# Side-chain choices in a minibinder for a DUF2493 domain-containing protein

Target, a DUF2493 domain-containing protein: MTKLIDTVRLYSEHPEATSILHLDKNKYGKKPKLNILCTGSRNWTDKKLVKSVLSAYKSYDVTVIQGTSKGLDTIASEVAEELGMKTVGISAVQKYDARDLLLRNTVMVNKLEPSRDLVLAFRTSRMSKGTNDAVRKAVGRGLRVIIYTLDDKYPGGIKCSDFNLSTGADLPIVENPEVTG

Starting minibinder, 69 residues: SVEKEIEEKFDELADLVRILFPQKGISQWAYLDFIAKVRFLVDLNAKSAQDVVNIFLEELQKVDDKLEQ

In silico complex, binder last:
Amino acid sequence: MTKLIDTVRLYSEHPEATSILHLDKNKYGKKPKLNILCTGSRNWTDKKLVKSVLSAYKSYDVTVIQGTSKGLDTIASEVAEELGMKTVGISAVQKYDARDLLLRNTVMVNKLEPSRDLVLAFRTSRMSKGTNDAVRKAVGRGLRVIIYTLDDKYPGGIKCSDFNLSTGADLPIVENPEVTG
Amino acid sequence: SVEKEIEEKFDELADLVRILFPQKGISQWAYLDFIAKVRFLVDLNAKSAQDVVNIFLEELQKVDDKLEQ
């Protein structure tokens, strides 16, 4: 059985030999659908991080769903456009009404398919109430949630936490040690 | 530019691996784990398109090792 590392190495050296790698049929196929809910702090400012994170998923036919608030929501919409991804904005009926903002989060989460789709959350601290509401609802529906939190203890000042149904705990994607201490 | 070369190589290999993983019986969830980690490592460490290739190969070695158990 051919190892993945050998196939990728061969392709890197000889991309013209795709028929030898048995890849042509899949390469000409339609990109699979992926809806990504982007949620986060209204005081989020780091567009570069959002763009790098979303760019990981360009191998999919991506639609970015976001809540139309200032900060992360606006940044996610701008980044999606720059990456050529589809965007959907979901607004609260009364944008300063806390109940309507919570309902808006439910509407967004309900547009996702747990067997397919992804939630990306970007928060300036662990105490971001609006973002945490969307995250809890997504976890409760069995969705994959990856959380990027500003934290100087981690490489690049970013803690990455992967919330899946089986663990329910913060799990860094990268196993680099904390940089503080 | 070096930054464009890095992104183009990432996109190329991300698409290749997405096609290869199902052929090995690897789930979409496992692919999403893989690609999120590689994206993060590339952002931290890659200074060239060759670095992107090397990061992908290093992470793929771990996947290959797991498949052989």

Binder helices 1 and 3 meet a largely hydrophobic target helix carrying L4, I5, V8 and Y11. Helices 1 and 2 cover the target stretch from S52 to Y60, and helix 2 also reaches target R144, I173 and V174.

All structures and binding effects here are computed, not measured. Each step compares a variant with the reference, the best design so far, and its mutations carry forward only if it becomes the new reference.

## Step 1: F10V and D64Y

Binder F10 rests on target A56, while binder D64 hydrogen-bonds to the backbone of target L4 and I5. Is the F10V/D64Y variant predicted to bind less well than the reference?

Yes, far less well. V10 has no stable contact, Y64 moves to target M1 and T2, and the binder shifts. Aspartate suits the exposed backbone at the start of a helix, so losing it may hurt, as may shrinking F10.

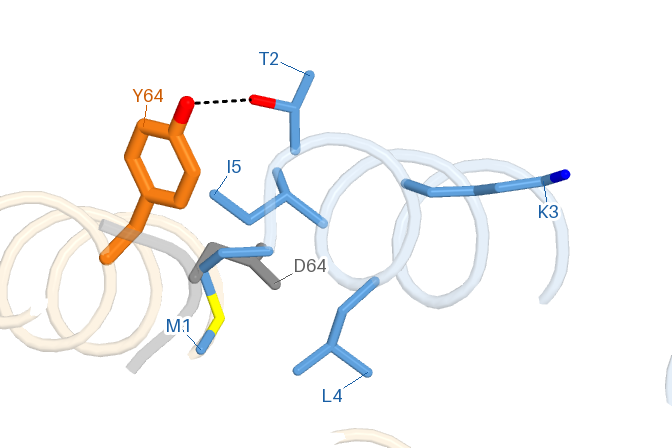
D64Y, with the old side chain in gray, the new one in orange and target M1 to I5 in blue. These views use one predicted model apiece and draw its polar contacts as dashes; the text goes by what most predictions agree on, which may be fewer bonds.

## Step 2: R18Y, K37G and E68Y

Binder R18 meets target P32, S59 and Y60, K37 touches target I173, and E68 pairs with target K3. Is R18Y/K37G/E68Y a predicted upgrade?

No, a large downgrade, with no reliable binding arrangement. Lost polar contacts and a helix-loosening glycine are plausible causes.

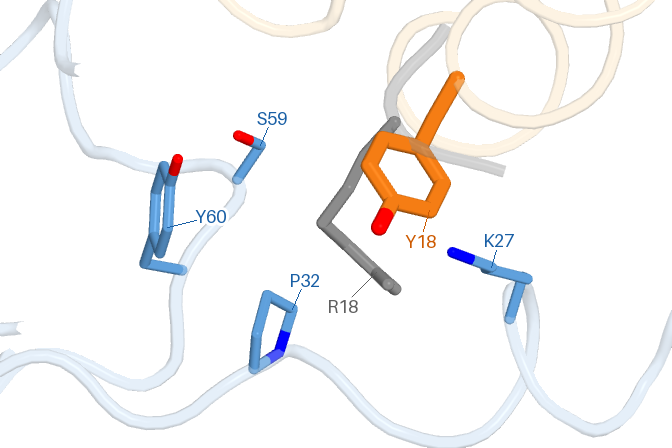
R18Y beside target P32, S59 and Y60.

## Step 3: L13E, L32E and D33I

Binder L13 grazes target V8 and Y11, L32 lies against target Y57 and Y60, and D33 forms a salt bridge with target R144. Does the L13E/L32E/D33I variant lose predicted affinity?

Yes, a great deal, and its placement becomes uncertain. Putting charges in hydrophobic surroundings while removing a salt bridge is probably costly.

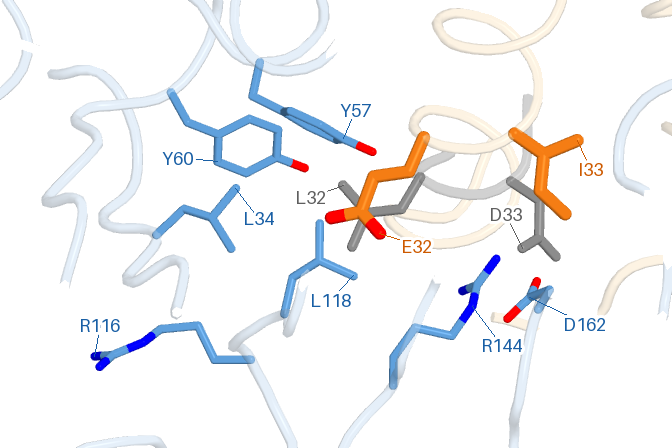
L32E and D33I laid onto the reference pose, near target Y57, Y60 and R144.

## Step 4: E7V, F10D and D43H

Binder E7 brushes target S55, F10 covers target A56, and D43 hydrogen-bonds to target S52. Is the E7V/F10D/D43H variant expected to bind less well?

Yes, much less well, and no dependable complex emerges. As in step 1, losing the F10 ring may contribute, though neither step isolates it.

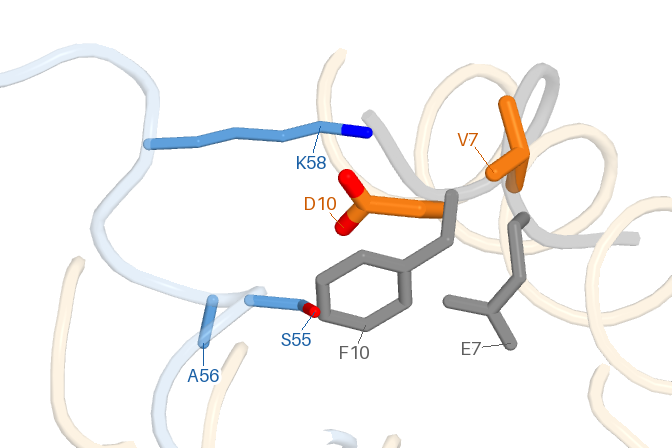
F10D and E7V with target S55, A56 and K58.

## Step 5: E12S and Y31F

Binder E12 touches and hydrogen-bonds to target Y11. Binder Y31 bonds to target S59 and leans on target Y60. Is E12S/Y31F a computed upgrade?

Yes, an upgrade, and it becomes the reference. S12 keeps the hydrogen bond and F31 keeps the ring contact. The binder shifts, pairing its E7 with target K58. The Y31 hydroxyl seems dispensable, but either mutation could supply the gain.

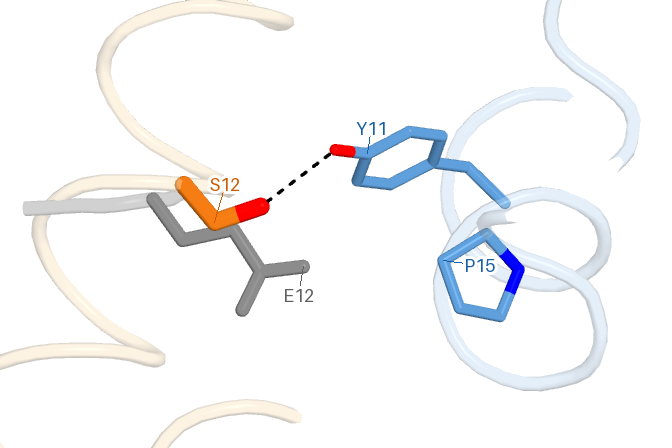
E12S near target Y11 and P15.

## Step 6: R18F, R39N and Q61L

Binder R18 hydrogen-bonds to the backbone of target S59, R39 bonds to target S55, and Q61 touches target I5. Does the R18F/R39N/Q61L variant lose modelled affinity?

Yes, the loss is large, and the binder cannot be placed reliably. The replacements probably lack the long polar reach of the two arginines.

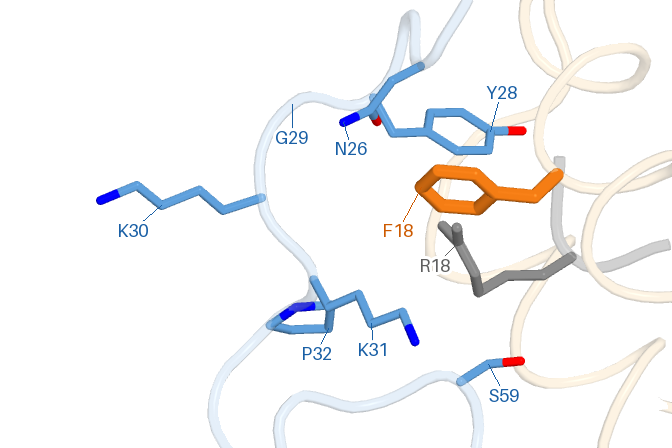
R18F with target Y28, P32 and S59.

## Step 7: L16F and K24R

Binder L16 contacts target V8, Y11 and L23. Binder K24 touches target L4 and bonds to the backbone of target T2. Is the L16F/K24R variant predicted to bind less well?

No, it is predicted to bind better and becomes the reference. F16 sits against target T7, V8 and Y11. R24 keeps the lysine's contacts, reaches target M1 and hydrogen-bonds to target T7. A broader hydrophobic face and arginine's extra hydrogen-bond donors may both help.

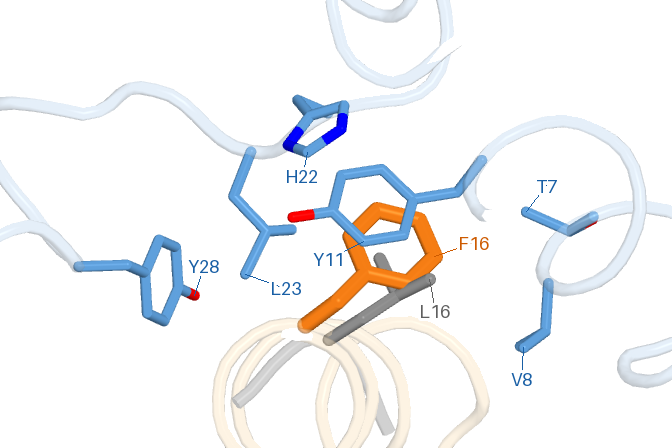
L16F beside target T7, V8 and Y11.

## Step 8: F16W and F21Y

Binder F16 covers target T7, V8 and Y11, and binder F21 touches target L4. Is F16W/F21Y a predicted upgrade?

No, a steep downgrade. W16 bonds to target Y11 and reaches target L21 but leaves T7 and V8, while binder Y21 stays on target L4. Binder R24 also loses its bond to target T7, suggesting that added bulk disturbs the fit.

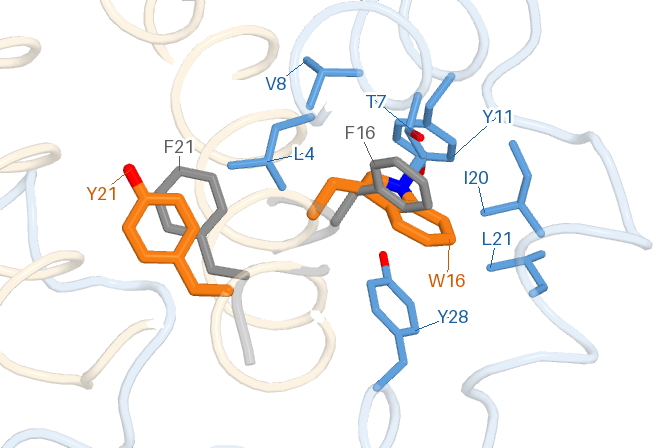
F16W and F21Y among target L4, V8, Y11 and L21.

## Step 9: Q23N and R24E

Binder Q23 touches target L23, while R24 engages target M1, T2, L4 and T7. Does the Q23N/R24E variant lose computed affinity?

Yes, heavily. N23 adds a bond to the backbone of target D24, but E24 retains only target L4. Glutamate cannot donate arginine's hydrogen bonds, a likely part of the cost.

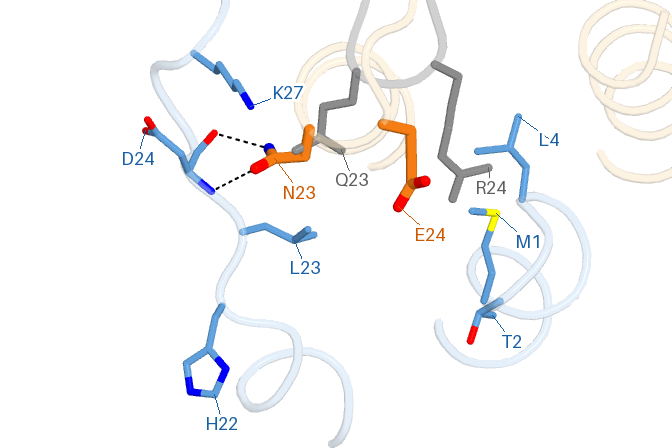
R24E and Q23N with target T2, L4, L23 and D24.

## Step 10: A30F and D64F

Binder A30 has no consistent partner, while D64 bonds to the backbone of target L4 and I5. Is the A30F/D64F variant expected to bind less well?

Yes, far less well. F30 finds no partner either, and F64 touches target M1 and I5 without those bonds. As in step 1, a ring seems a poor substitute for this aspartate.

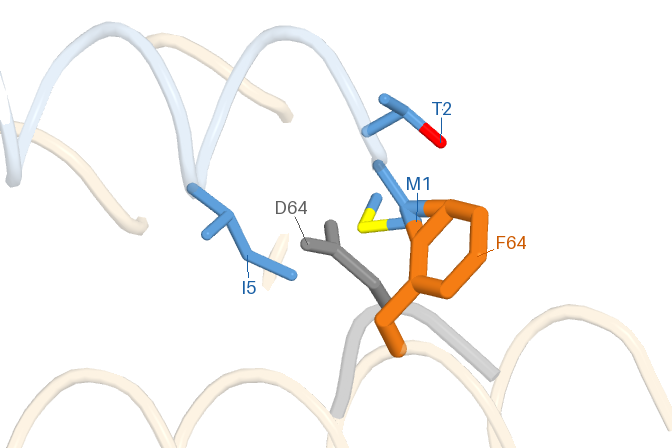
D64F near target M1, T2 and I5, with the old binder laid onto the new pose.

## Step 11: R18L and Q61F

Binder R18 lies along target P32, S59 and Y60, and Q61 meets target I5. Is R18L/Q61F a modelled upgrade?

No, a major downgrade, leaving no trustworthy pose. Leucine cannot reproduce arginine's hydrogen bond to target S59, although the bulky F61 may share the blame.

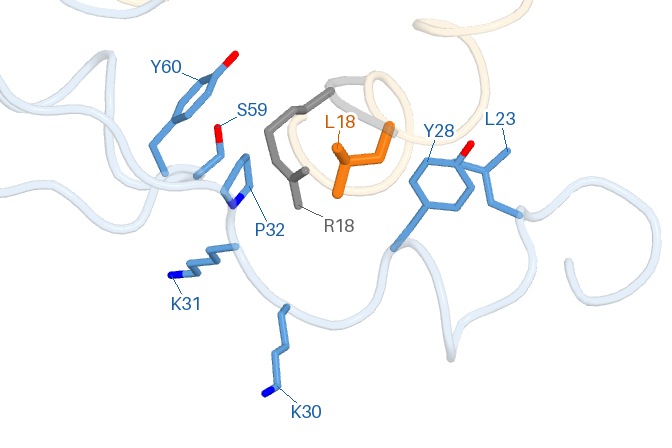
R18L laid onto the reference pose, beside target P32, S59 and Y60.

## Step 12: W29L and R39D

Binder W29 rests against target R116 and R144. Binder R39 touches target S55 and A56, near the positive target K58. Does the W29L/R39D variant lose predicted affinity?

Yes, sharply, and its contacts cannot be read with confidence. Any relief of charge repulsion is apparently outweighed by losing tryptophan's flat face, arginine's reach, or both.

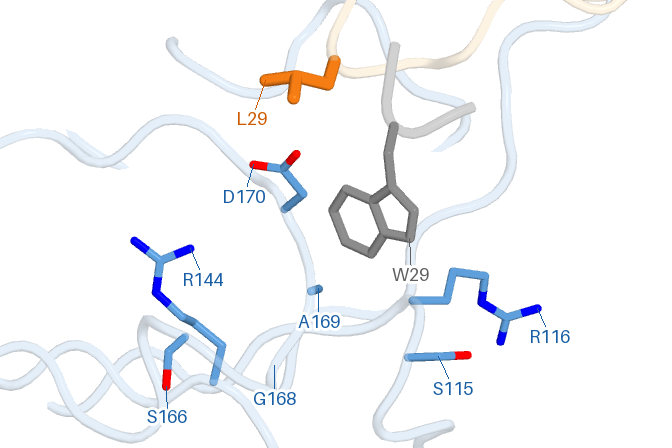
W29L near target R116 and R144.

## Step 13: R24Q and D33E

Binder R24 hydrogen-bonds to target T2 and T7, and D33 pairs with target R144. Is the R24Q/D33E variant computed to bind less well?

Yes, less well. E33 preserves the salt bridge, but Q24 loses both hydrogen bonds. Together with step 9, this points toward position 24 without proving it responsible.

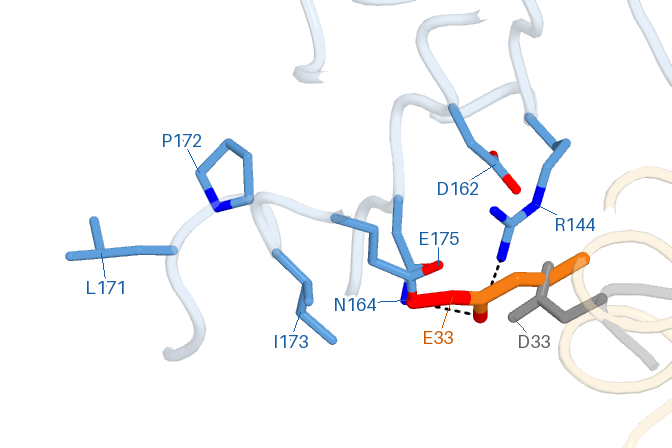
D33E with target R144 and D162.

## Step 14: S12P, F16L and A36P

Binder S12 bonds to target Y11, F16 covers target T7, V8 and Y11, and A36 touches target I173. Is S12P/F16L/A36P a predicted upgrade?

No, a large downgrade. P12 loses the hydrogen bond, L16 gives up target T7, and P36 meets target Y57 and I146. The prolines probably also strain binder helices 1 and 2.

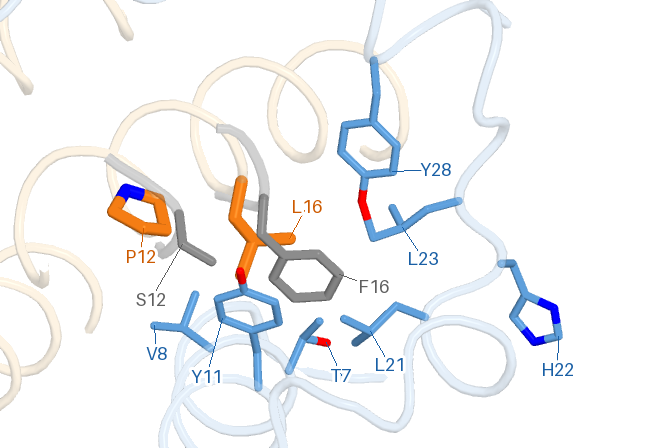
F16L and S12P beside target T7, V8 and Y11.

## Step 15: L20F and W29Y

Binder L20 nestles against target L4 and T7, and W29 against target R116 and R144. Does the L20F/W29Y variant lose modelled affinity?

Yes, by a wide margin, with no convincing docked structure. F20 may crowd its site, or Y29 may offer the arginines too little surface.

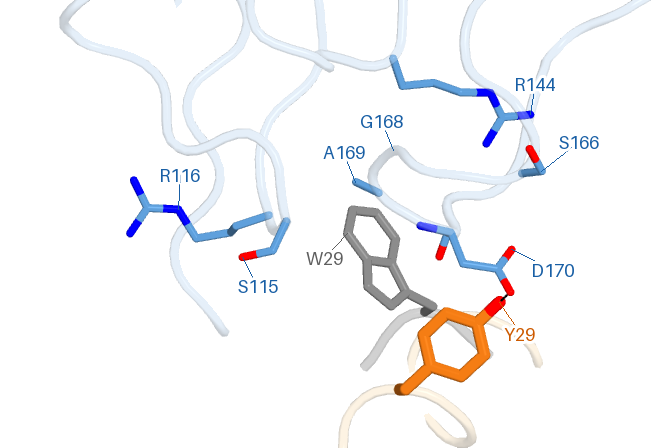
W29Y near target R116 and R144.

## Step 16: S12E, P22E and Q28E

Binder S12 bonds to target Y11, and P22 has no regular contact. Binder Q28 touches target Y60 and bonds to the backbone of target R116. Is the S12E/P22E/Q28E variant predicted to bind less well?

No, predicted binding improves, making it the reference. E12 again both touches and bonds to target Y11, E22 reaches target Y28, and E28 hydrogen-bonds to target Y60. These contacts may help, as may removing a proline from helix 1, but their shares are unknown.

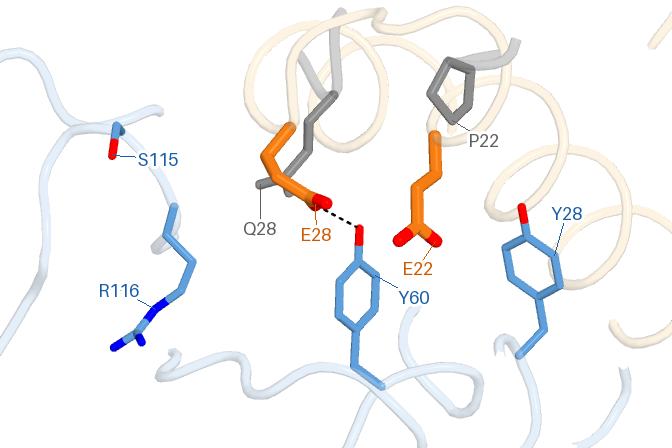
Q28E and P22E with target Y28, Y60 and R116.

## Step 17: F10M and F31H

Binder F10 sits on target A56, and F31 on target Y60. Is F10M/F31H a computed upgrade?

No, a downgrade. M10 only skims target A56. H31 gains a hydrogen bond to target Y60, but binder E28 loses its own. The exchange probably fails to repay the reduced hydrophobic packing.

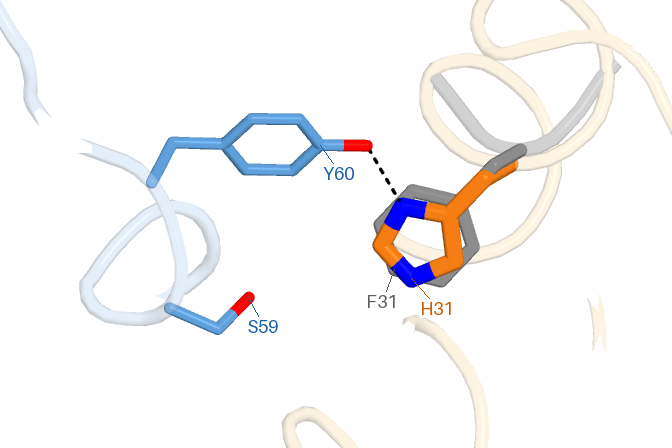
F31H beside target S59 and Y60.

## Step 18: W29D, D33H and N45I

Binder W29 and D33 both engage target R144, while N45 touches target E178. Does the W29D/D33H/N45I variant lose predicted affinity?

Yes, severely, and its position is unresolved. Removing both the ring and the established salt bridge around target R144 is a plausible cause.

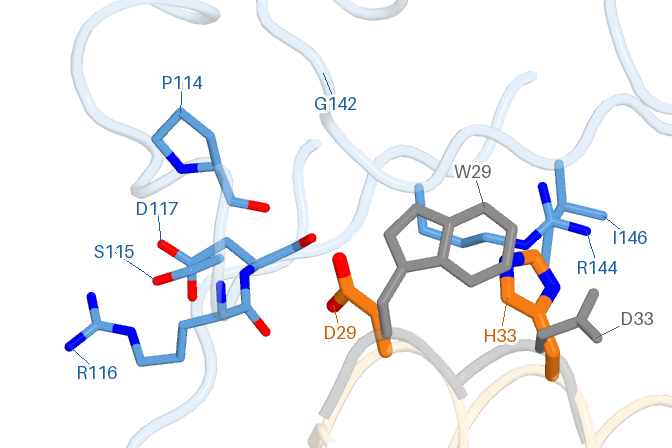
W29D and D33H laid onto the reference pose, near target R116, D117 and R144.

## The resulting design

The best design overall comes from step 16: SVEKEIEEKFDELADFVRILFEQRGISEWAFLDFIAKVRFLVDLNAKSAQDVVNIFLEELQKVDDKLEQ

It carries L16F, P22E, K24R, Q28E and Y31F, with position 12 back at its original glutamate. It is predicted to bind far better than the start, through a confidently modelled interface.

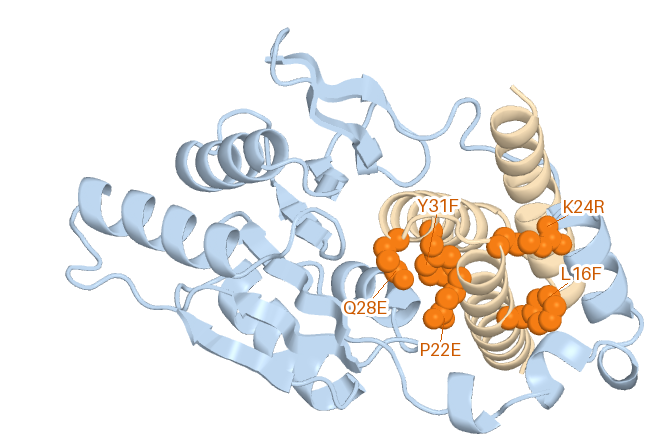
The final complex, with the target pale blue, the binder pale orange and side chains that differ from the start as orange spheres.

## What this target wants from a binder

Every step combines mutations, so preferences at single positions are inferences. Around the target's first helix, the predictions favor a binder with hydrophobic F16 and L20, hydrogen-bond donation from R24, and D64 accepting bonds from the target backbone.

Along target A56 to Y60, they favor hydrophobic binder residues F10, F31 and L32, flanked by the long polar side chains of R18 and R39. At target R144, they favor tryptophan at binder position 29 and an acid at 33. Binder glutamates at 12, 22 and 28 appear to suit the neighboring target tyrosines.

The predictions argue against rings at binder position 64, hydrophobic replacements for R18, acids at 10, 13, 24 or 32, extra bulk at F16 or L20, and prolines within the contacting helices.